Researcher: The target is PTS sugar transporter subunit IIB from Traorella.

Target sequence: MINVVLVCNAGMSTSLLKARMNELGEGKYSVEAYSEQEYVKHTENADVILVGPQVRYLIDNIKAKTGNKIPVESIDPLAYGRMNATKILEQVDTIVGKK

Starting minibinder: SLPPEEFLKEFDKHPATAEGIIFYGPMVHHYGDKDPKVLEKILDIYERAAERVVKSGDKEGIYYLTAILEELAENHPKYRERIERIIKILNQ

Modeller: All structures and outcomes here are computed predictions, not experimental measurements.

Researcher: Binder F23 lies against target Q54 and makes a backbone hydrogen bond with target S13. Could F23D boost binding?

Modeller: Yes, predicted binding improves greatly, and this becomes the baseline. D23 keeps both contacts and adds a hydrogen bond to Q54, suggesting that this polar spot prefers a carboxylate to a ring. Binder I22 gains target G81, while binder E19 loses its bonds to target Q54 and R56.

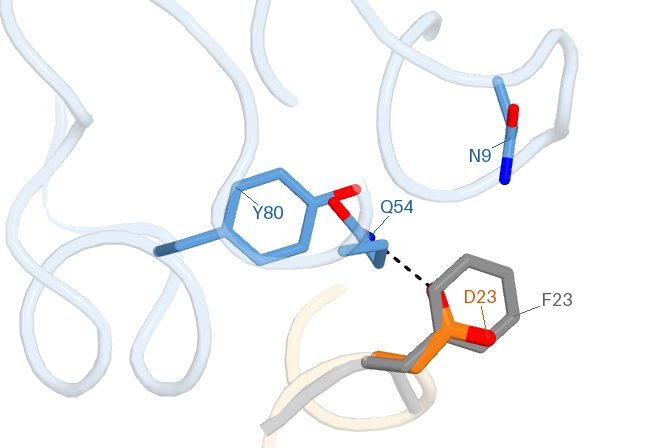
F23D near target N9, Q54 and Y80, with the old side chain gray, the new one orange and target residues blue. Here and below, any dashes link polar atoms that lie close in one sampled model; the discussion ignores those that don't recur across predictions.

Researcher: Binder H29 touches target R82, and G61 has no steady target contact. How does H29K/G61A change predicted affinity?

Modeller: It rises, and both replacements carry forward. K29 rests on target M83 instead, while A61 stays off the interface. Flexible lysine may fit better, or alanine may steady helix 4; their effects cannot be separated.

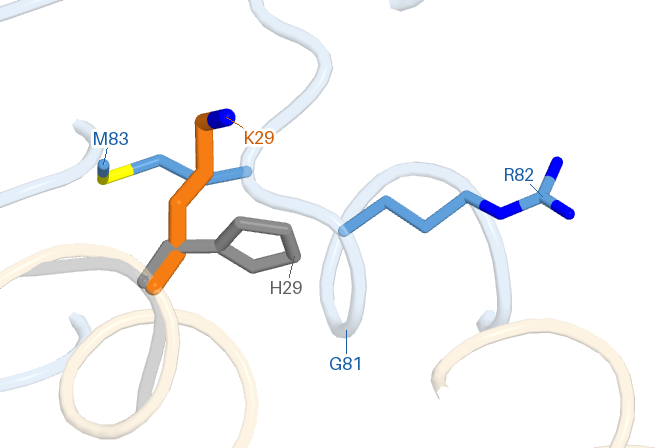
H29K beside target G81, R82 and M83.

Researcher: Binder E71 lies against target R82 and forms a salt bridge with it. Would E71N make a stronger or weaker candidate?

Modeller: Neither; it is predicted to be about equivalent, so the baseline stays. N71 still touches R82 without the salt bridge, so that charge pair seems dispensable.

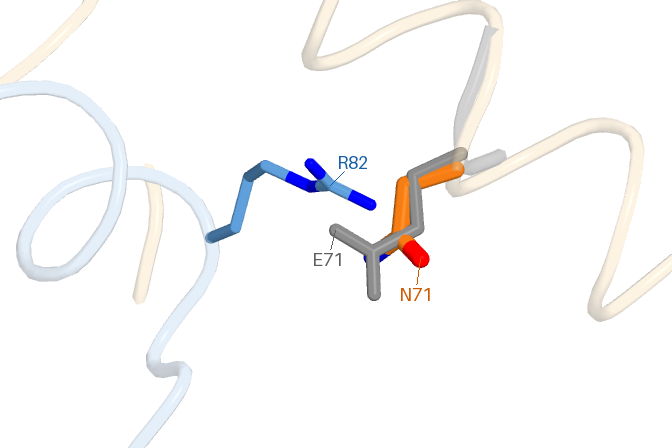
E71N beside target R82.

Researcher: Binder H30 touches target L16. A67 touches target L78 and has a backbone hydrogen bond with target R82, while I89 has no lasting contact. Is H30A/A67D/I89L likely to strengthen binding?

Modeller: No, predicted binding is far weaker. Those contacts persist and D67 adds a salt bridge to R82, but binder E71 loses its own, and binder I22 loses target G81. The acids may compete for one arginine, though no single replacement can be blamed.

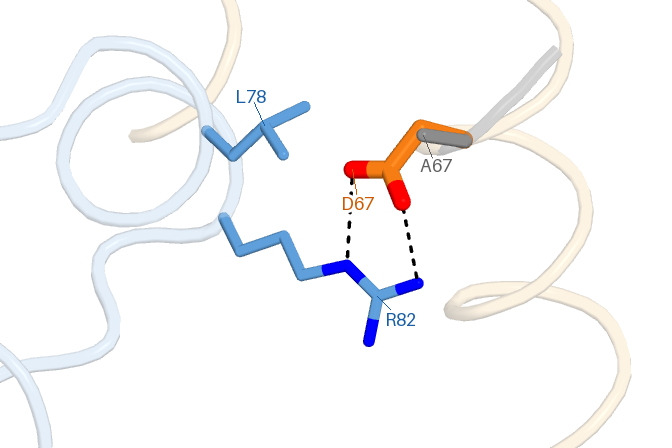
A67D with target L78 and R82.

Researcher: Binder P3 and P15 sit in loops without steady target contacts, and E71 pairs with target R82. Could P3S/P15V/E71N boost binding?

Modeller: Yes, a gain is predicted, and all three join the baseline. N71 touches R82 without a salt bridge, binder I68 gains R82, and binder I22 gains target L78. Since E71N alone is neutral, the loop replacements probably contribute, perhaps by letting the helices settle differently, as neither holds the target directly.

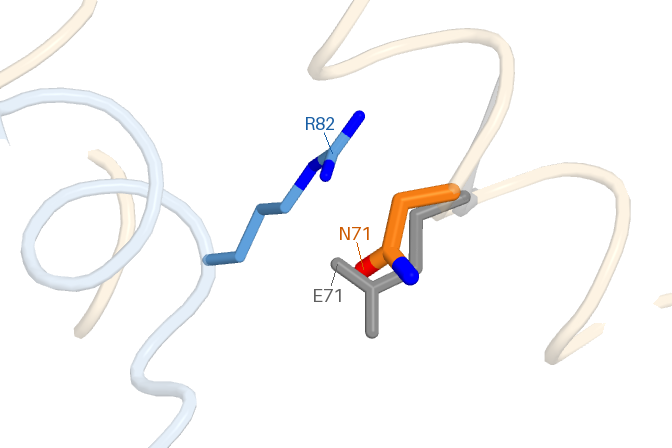
E71N next to target R82.

Researcher: Binder D23 bonds to target S13 and Q54, G25 grazes target G81, and P26 nestles among target S13, L16, Y80, G81 and M83. What happens to predicted affinity with D23M/G25S/P26E?

Modeller: It falls sharply, and no reliable bound arrangement emerges. Removing the carboxylate at 23 and pushing a charge into proline's largely nonpolar pocket are both plausible causes.

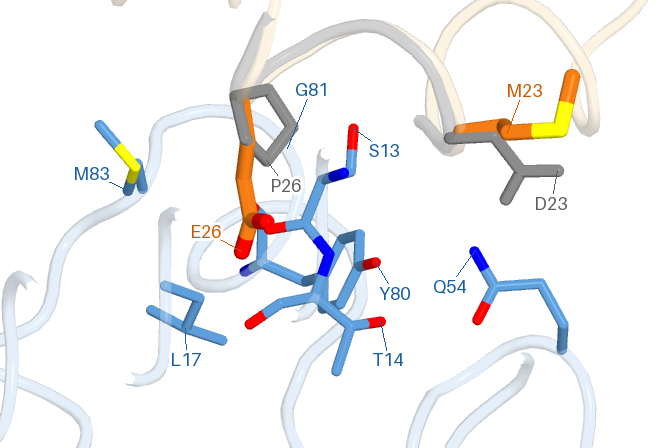
P26E and D23M laid onto the baseline's pose, near target S13, Q54, Y80 and M83.

Researcher: Binder M27 lies against target M12 and S13. Is M27L a stronger or weaker candidate?

Modeller: Much weaker, by prediction. L27 keeps only M12, and binder P26 loses target L16. Leucine is also hydrophobic, but its branched shape probably cannot follow methionine's slender path.

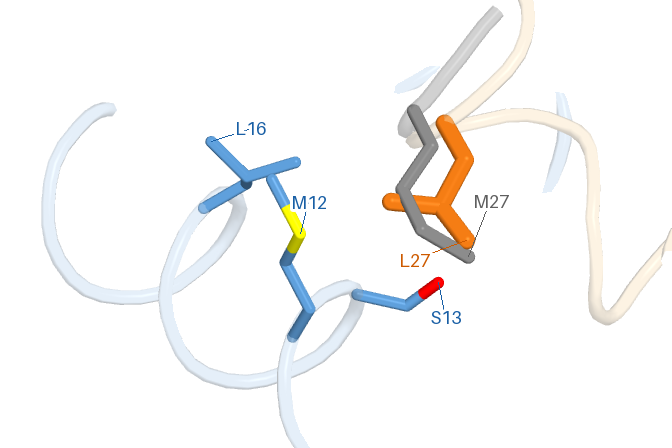
M27L with target M12, S13 and L16.

Researcher: Binder I22 touches target P53, P77, L78, Y80 and G81, P26 fills its pocket, and L72 has no steady contact. Is I22V/P26F/L72V likely to strengthen binding?

Modeller: No, modelled binding drops steeply, and the binder cannot be placed with confidence. Phenylalanine may overfill the pocket while valine covers less surface, but this trial isolates neither.

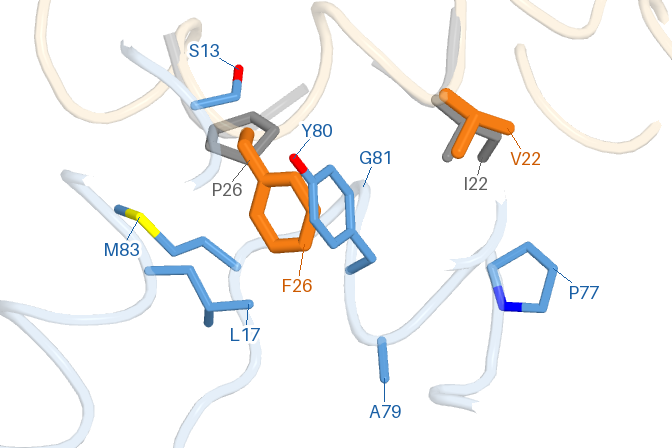
P26F and I22V laid onto the baseline's pose, near target S13, P77, Y80 and M83.

Researcher: Binder L2 brushes target M12, A67 meets target L78 and R82, and I68 rests on target G81 and R82. Could L2V/A67L/I68V boost binding?

Modeller: No, a large loss is predicted, with no dependable pose to explain it. Enlarging one helix 4 residue while shrinking its neighbour might spoil the fit.

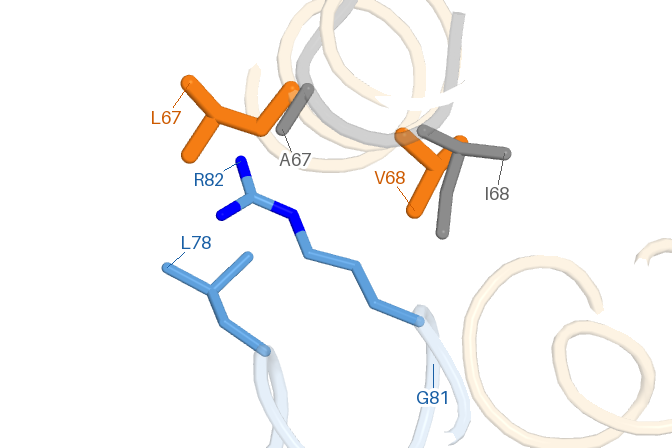
A67L and I68V with target L78, G81 and R82.

Researcher: Binder M27 contacts target M12 and S13, while A67 touches target L78 and has its backbone bond with target R82. How does predicted affinity respond to M27E/A67P?

Modeller: It falls a long way. E27 keeps both contacts and adds a hydrogen bond to S13, but P67 retains only L78, and binder I22 loses target P77, L78 and G81. Proline may distort helix 4, and a charge beside M12 may also be costly.

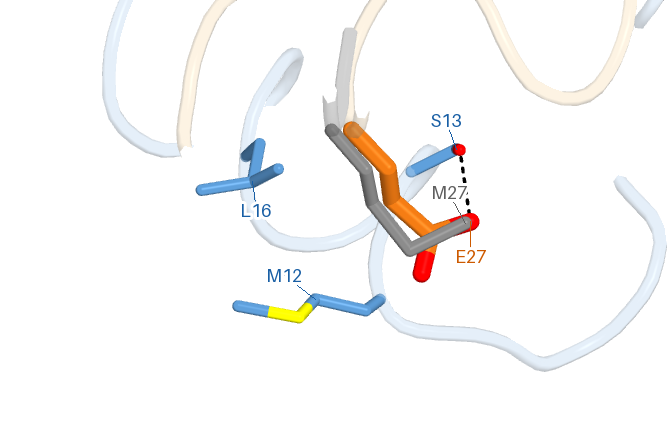
M27E near target M12, S13 and L16.

Researcher: Binder A67 sits against target L78, and both it and N71 engage target R82. Would A67D/N71I be stronger or weaker?

Modeller: Weaker, the prediction suggests. D67 keeps L78 and trades the backbone bond for a salt bridge with R82, which I71 still touches. Both trials containing A67D lose ground, hinting that charge fits poorly beside L78, though neither tests it alone.

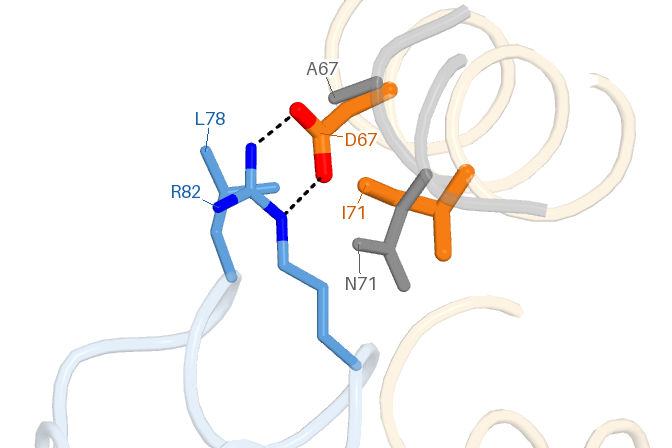
A67D and N71I beside target L78 and R82.

Researcher: Binder Y24 only grazes target S13. Is Y24F likely to strengthen binding?

Modeller: No, it is predicted to be roughly neutral and is not kept. F24 grazes S13 too, so the hydroxyl apparently adds little.

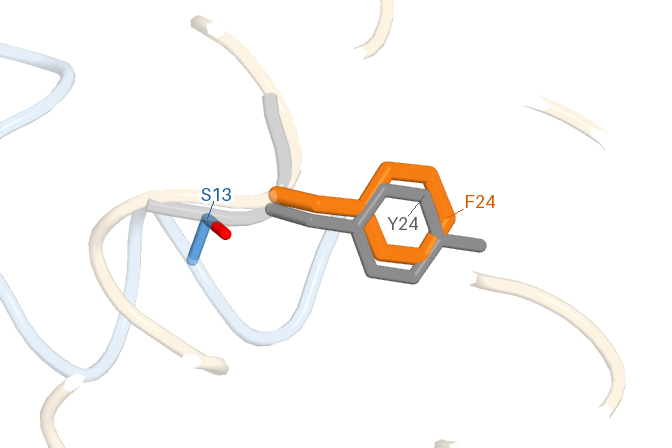
Y24F beside target S13.

Researcher: Binder K29 rests on target M83. Could K29N boost binding?

Modeller: No, it is expected to reduce binding. N29 only skims target G81, R82 and M83. Lysine's long hydrocarbon stem probably offers methionine a surface that short, polar asparagine lacks.

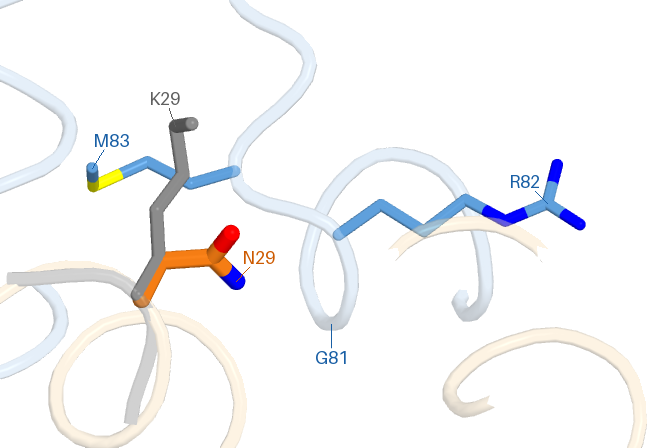
K29N with target G81, R82 and M83.

Researcher: Binder D23 bonds to target S13 and Q54, Y31 touches target M12, and A67 meets target L78 and R82. What does D23E/Y31F/A67L do to predicted affinity?

Modeller: It holds about steady, and the baseline stays. All three keep their contacts, although binder I22 loses target L78 and G81, and binder P26 loses target L16. Preserving the acid and the ring may suffice. Leucine at 67 is tolerated here, so it may not by itself explain the loss with L2V/A67L/I68V.

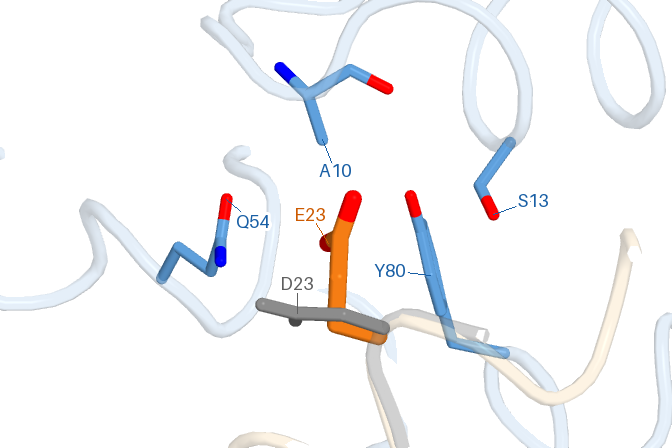
D23E among target A10, S13, Q54 and Y80.

Researcher: Binder M27 and Y31 both touch target M12, and M27 also reaches target S13. Is M27Y/Y31V a stronger or weaker candidate?

Modeller: Far weaker, as modelled. Y27 touches target M12 and L16 and makes a backbone bond with S13, but V31 has no steady contact. Binder I22, P26 and I68 lose target L78, L16 and R82, respectively. Bulk at 27 may shift the binder, while valine seems too short to reach M12.

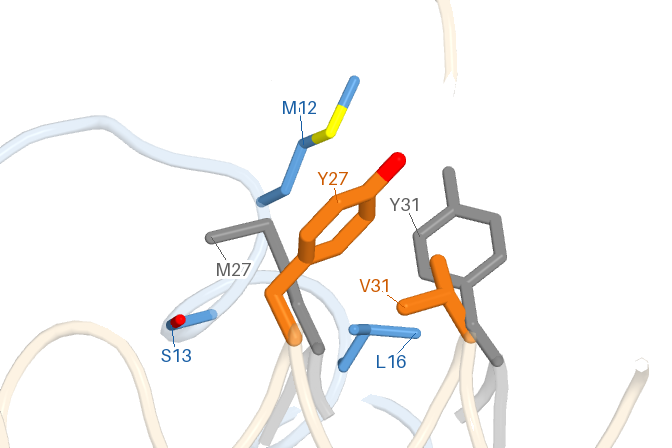
M27Y and Y31V near target M12, S13 and L16.

Researcher: Binder I68 presses against target G81 and R82. Is I68D likely to strengthen binding?

Modeller: No, predicted binding weakens greatly. D68 hardly reaches either residue, binder I22 loses target L78 and G81, and binder A67 loses L78 too. Despite the nearby arginine, hydrophobic bulk seems more useful here than an opposite charge.

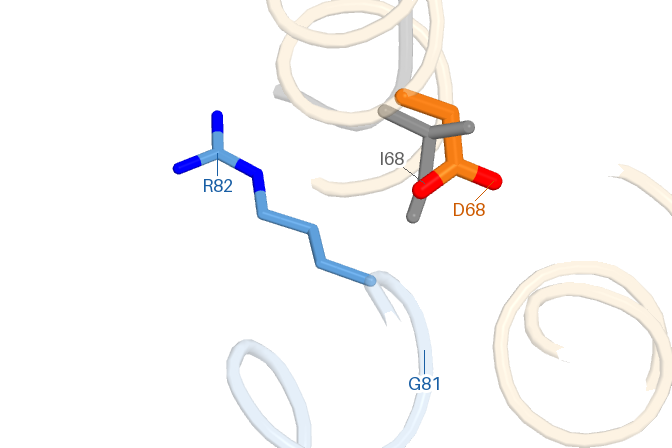
I68D beside target G81 and R82.

Researcher: Binder S1 and E19 brush target M12 and Q54, respectively, while I22 spans target P53, P77, L78, Y80 and G81. Could S1K/E19L/I22L boost binding?

Modeller: No, a decline is predicted. K1 has no steady contact, and L19 settles on P53 and Q54, but L22 keeps only P53 and P77. Binder P26 also loses target L16, and binder I68 loses target R82. Isoleucine's shape may matter more than the added packing at 19.

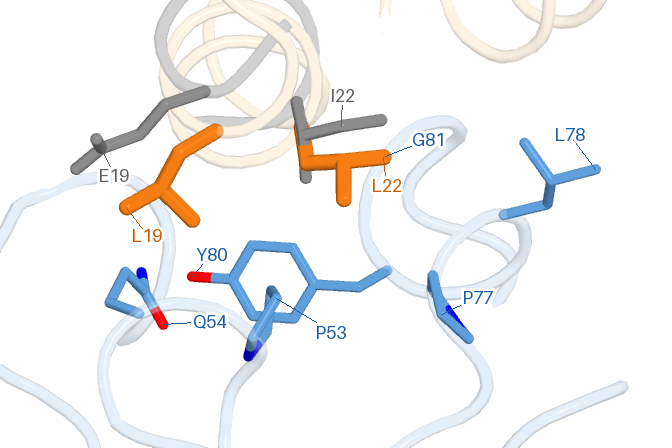
I22L and E19L with target P53, Q54, P77, L78, Y80 and G81.

Researcher: Binder P26 is surrounded by target S13, L16, Y80, G81 and M83. How does predicted affinity change with P26F alone?

Modeller: It plunges, leaving no trustworthy pose. The ring is probably too large for the pocket, which could also account for the loss with I22V/P26F/L72V.

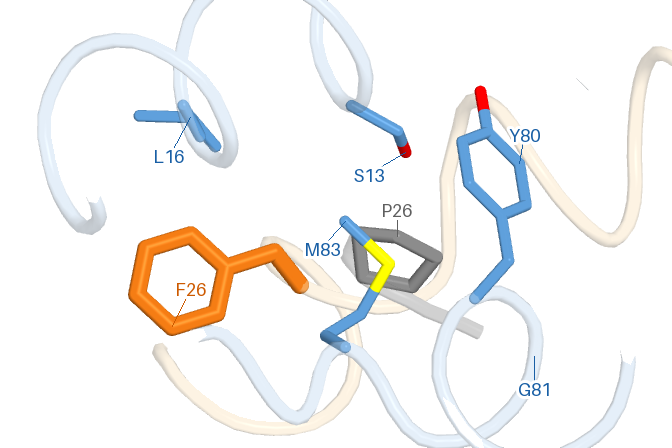
P26F among target S13, L16, Y80, G81 and M83.

Researcher: Binder H30 lies across target M12 and L16. Would H30L be stronger or weaker?

Modeller: Much weaker in the prediction. L30 keeps only L16, and binder M27 loses target S13. Histidine's flat ring may span this patch and support M27 in a way that leucine cannot.

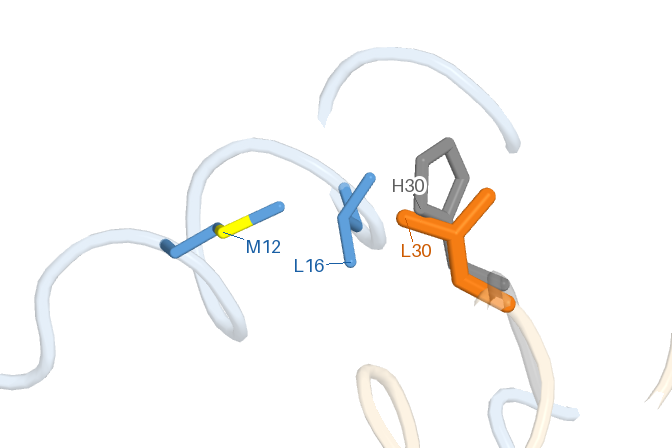
H30L beside target M12 and L16.

Researcher: Which design comes out best overall?

Modeller: The one carrying P3S/P15V/F23D/H29K/G61A/E71N. It is predicted to bind far better than the start, with a confidently modelled interface.

Its sequence: SLSPEEFLKEFDKHVATAEGIIDYGPMVKHYGDKDPKVLEKILDIYERAAERVVKSGDKEAIYYLTAILENLAENHPKYRERIERIIKILNQ

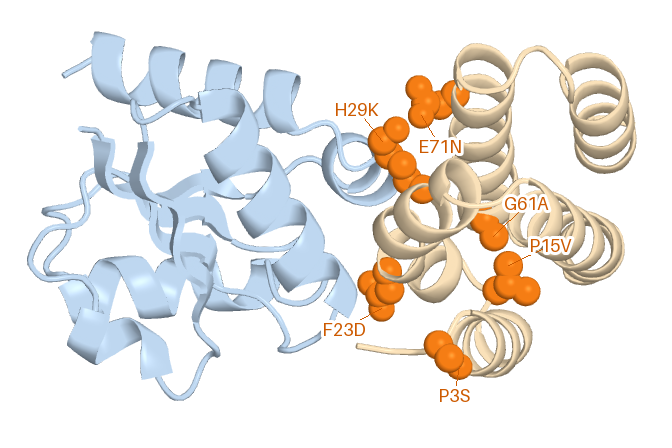
The whole final complex, with the target pale blue, the binder pale orange and side chains that differ from the start as orange spheres.

Researcher: What does this target want from a binder?

Modeller: The predictions favor closely fitted packing from binder helices 2 and 4, plus an acid at binder position 23 that hydrogen bonds to target Q54. Aspartate there gives the clearest gain, and glutamate appears tolerated. Along helix 2, they favor isoleucine at 22 against the target patch around P53 and Y80, compact proline in the pocket at 26, and a long side chain such as lysine at 29 against target M83. Flexible M27, H30 and an aromatic ring at 31 together cover target M12, S13 and L16.

On helix 4, binder Y63, Y64 and A67 rest on target L78, and hydrophobic I68 covers target G81 and R82. Binder position 71 needs no salt bridge. The predictions argue against a bulky ring at 26, leucine at 27 or 30, asparagine at 29 and aspartate at 68, and less certainly against aspartate or proline at 67. Around target R82, they favor preserving the packing over adding charge pairs.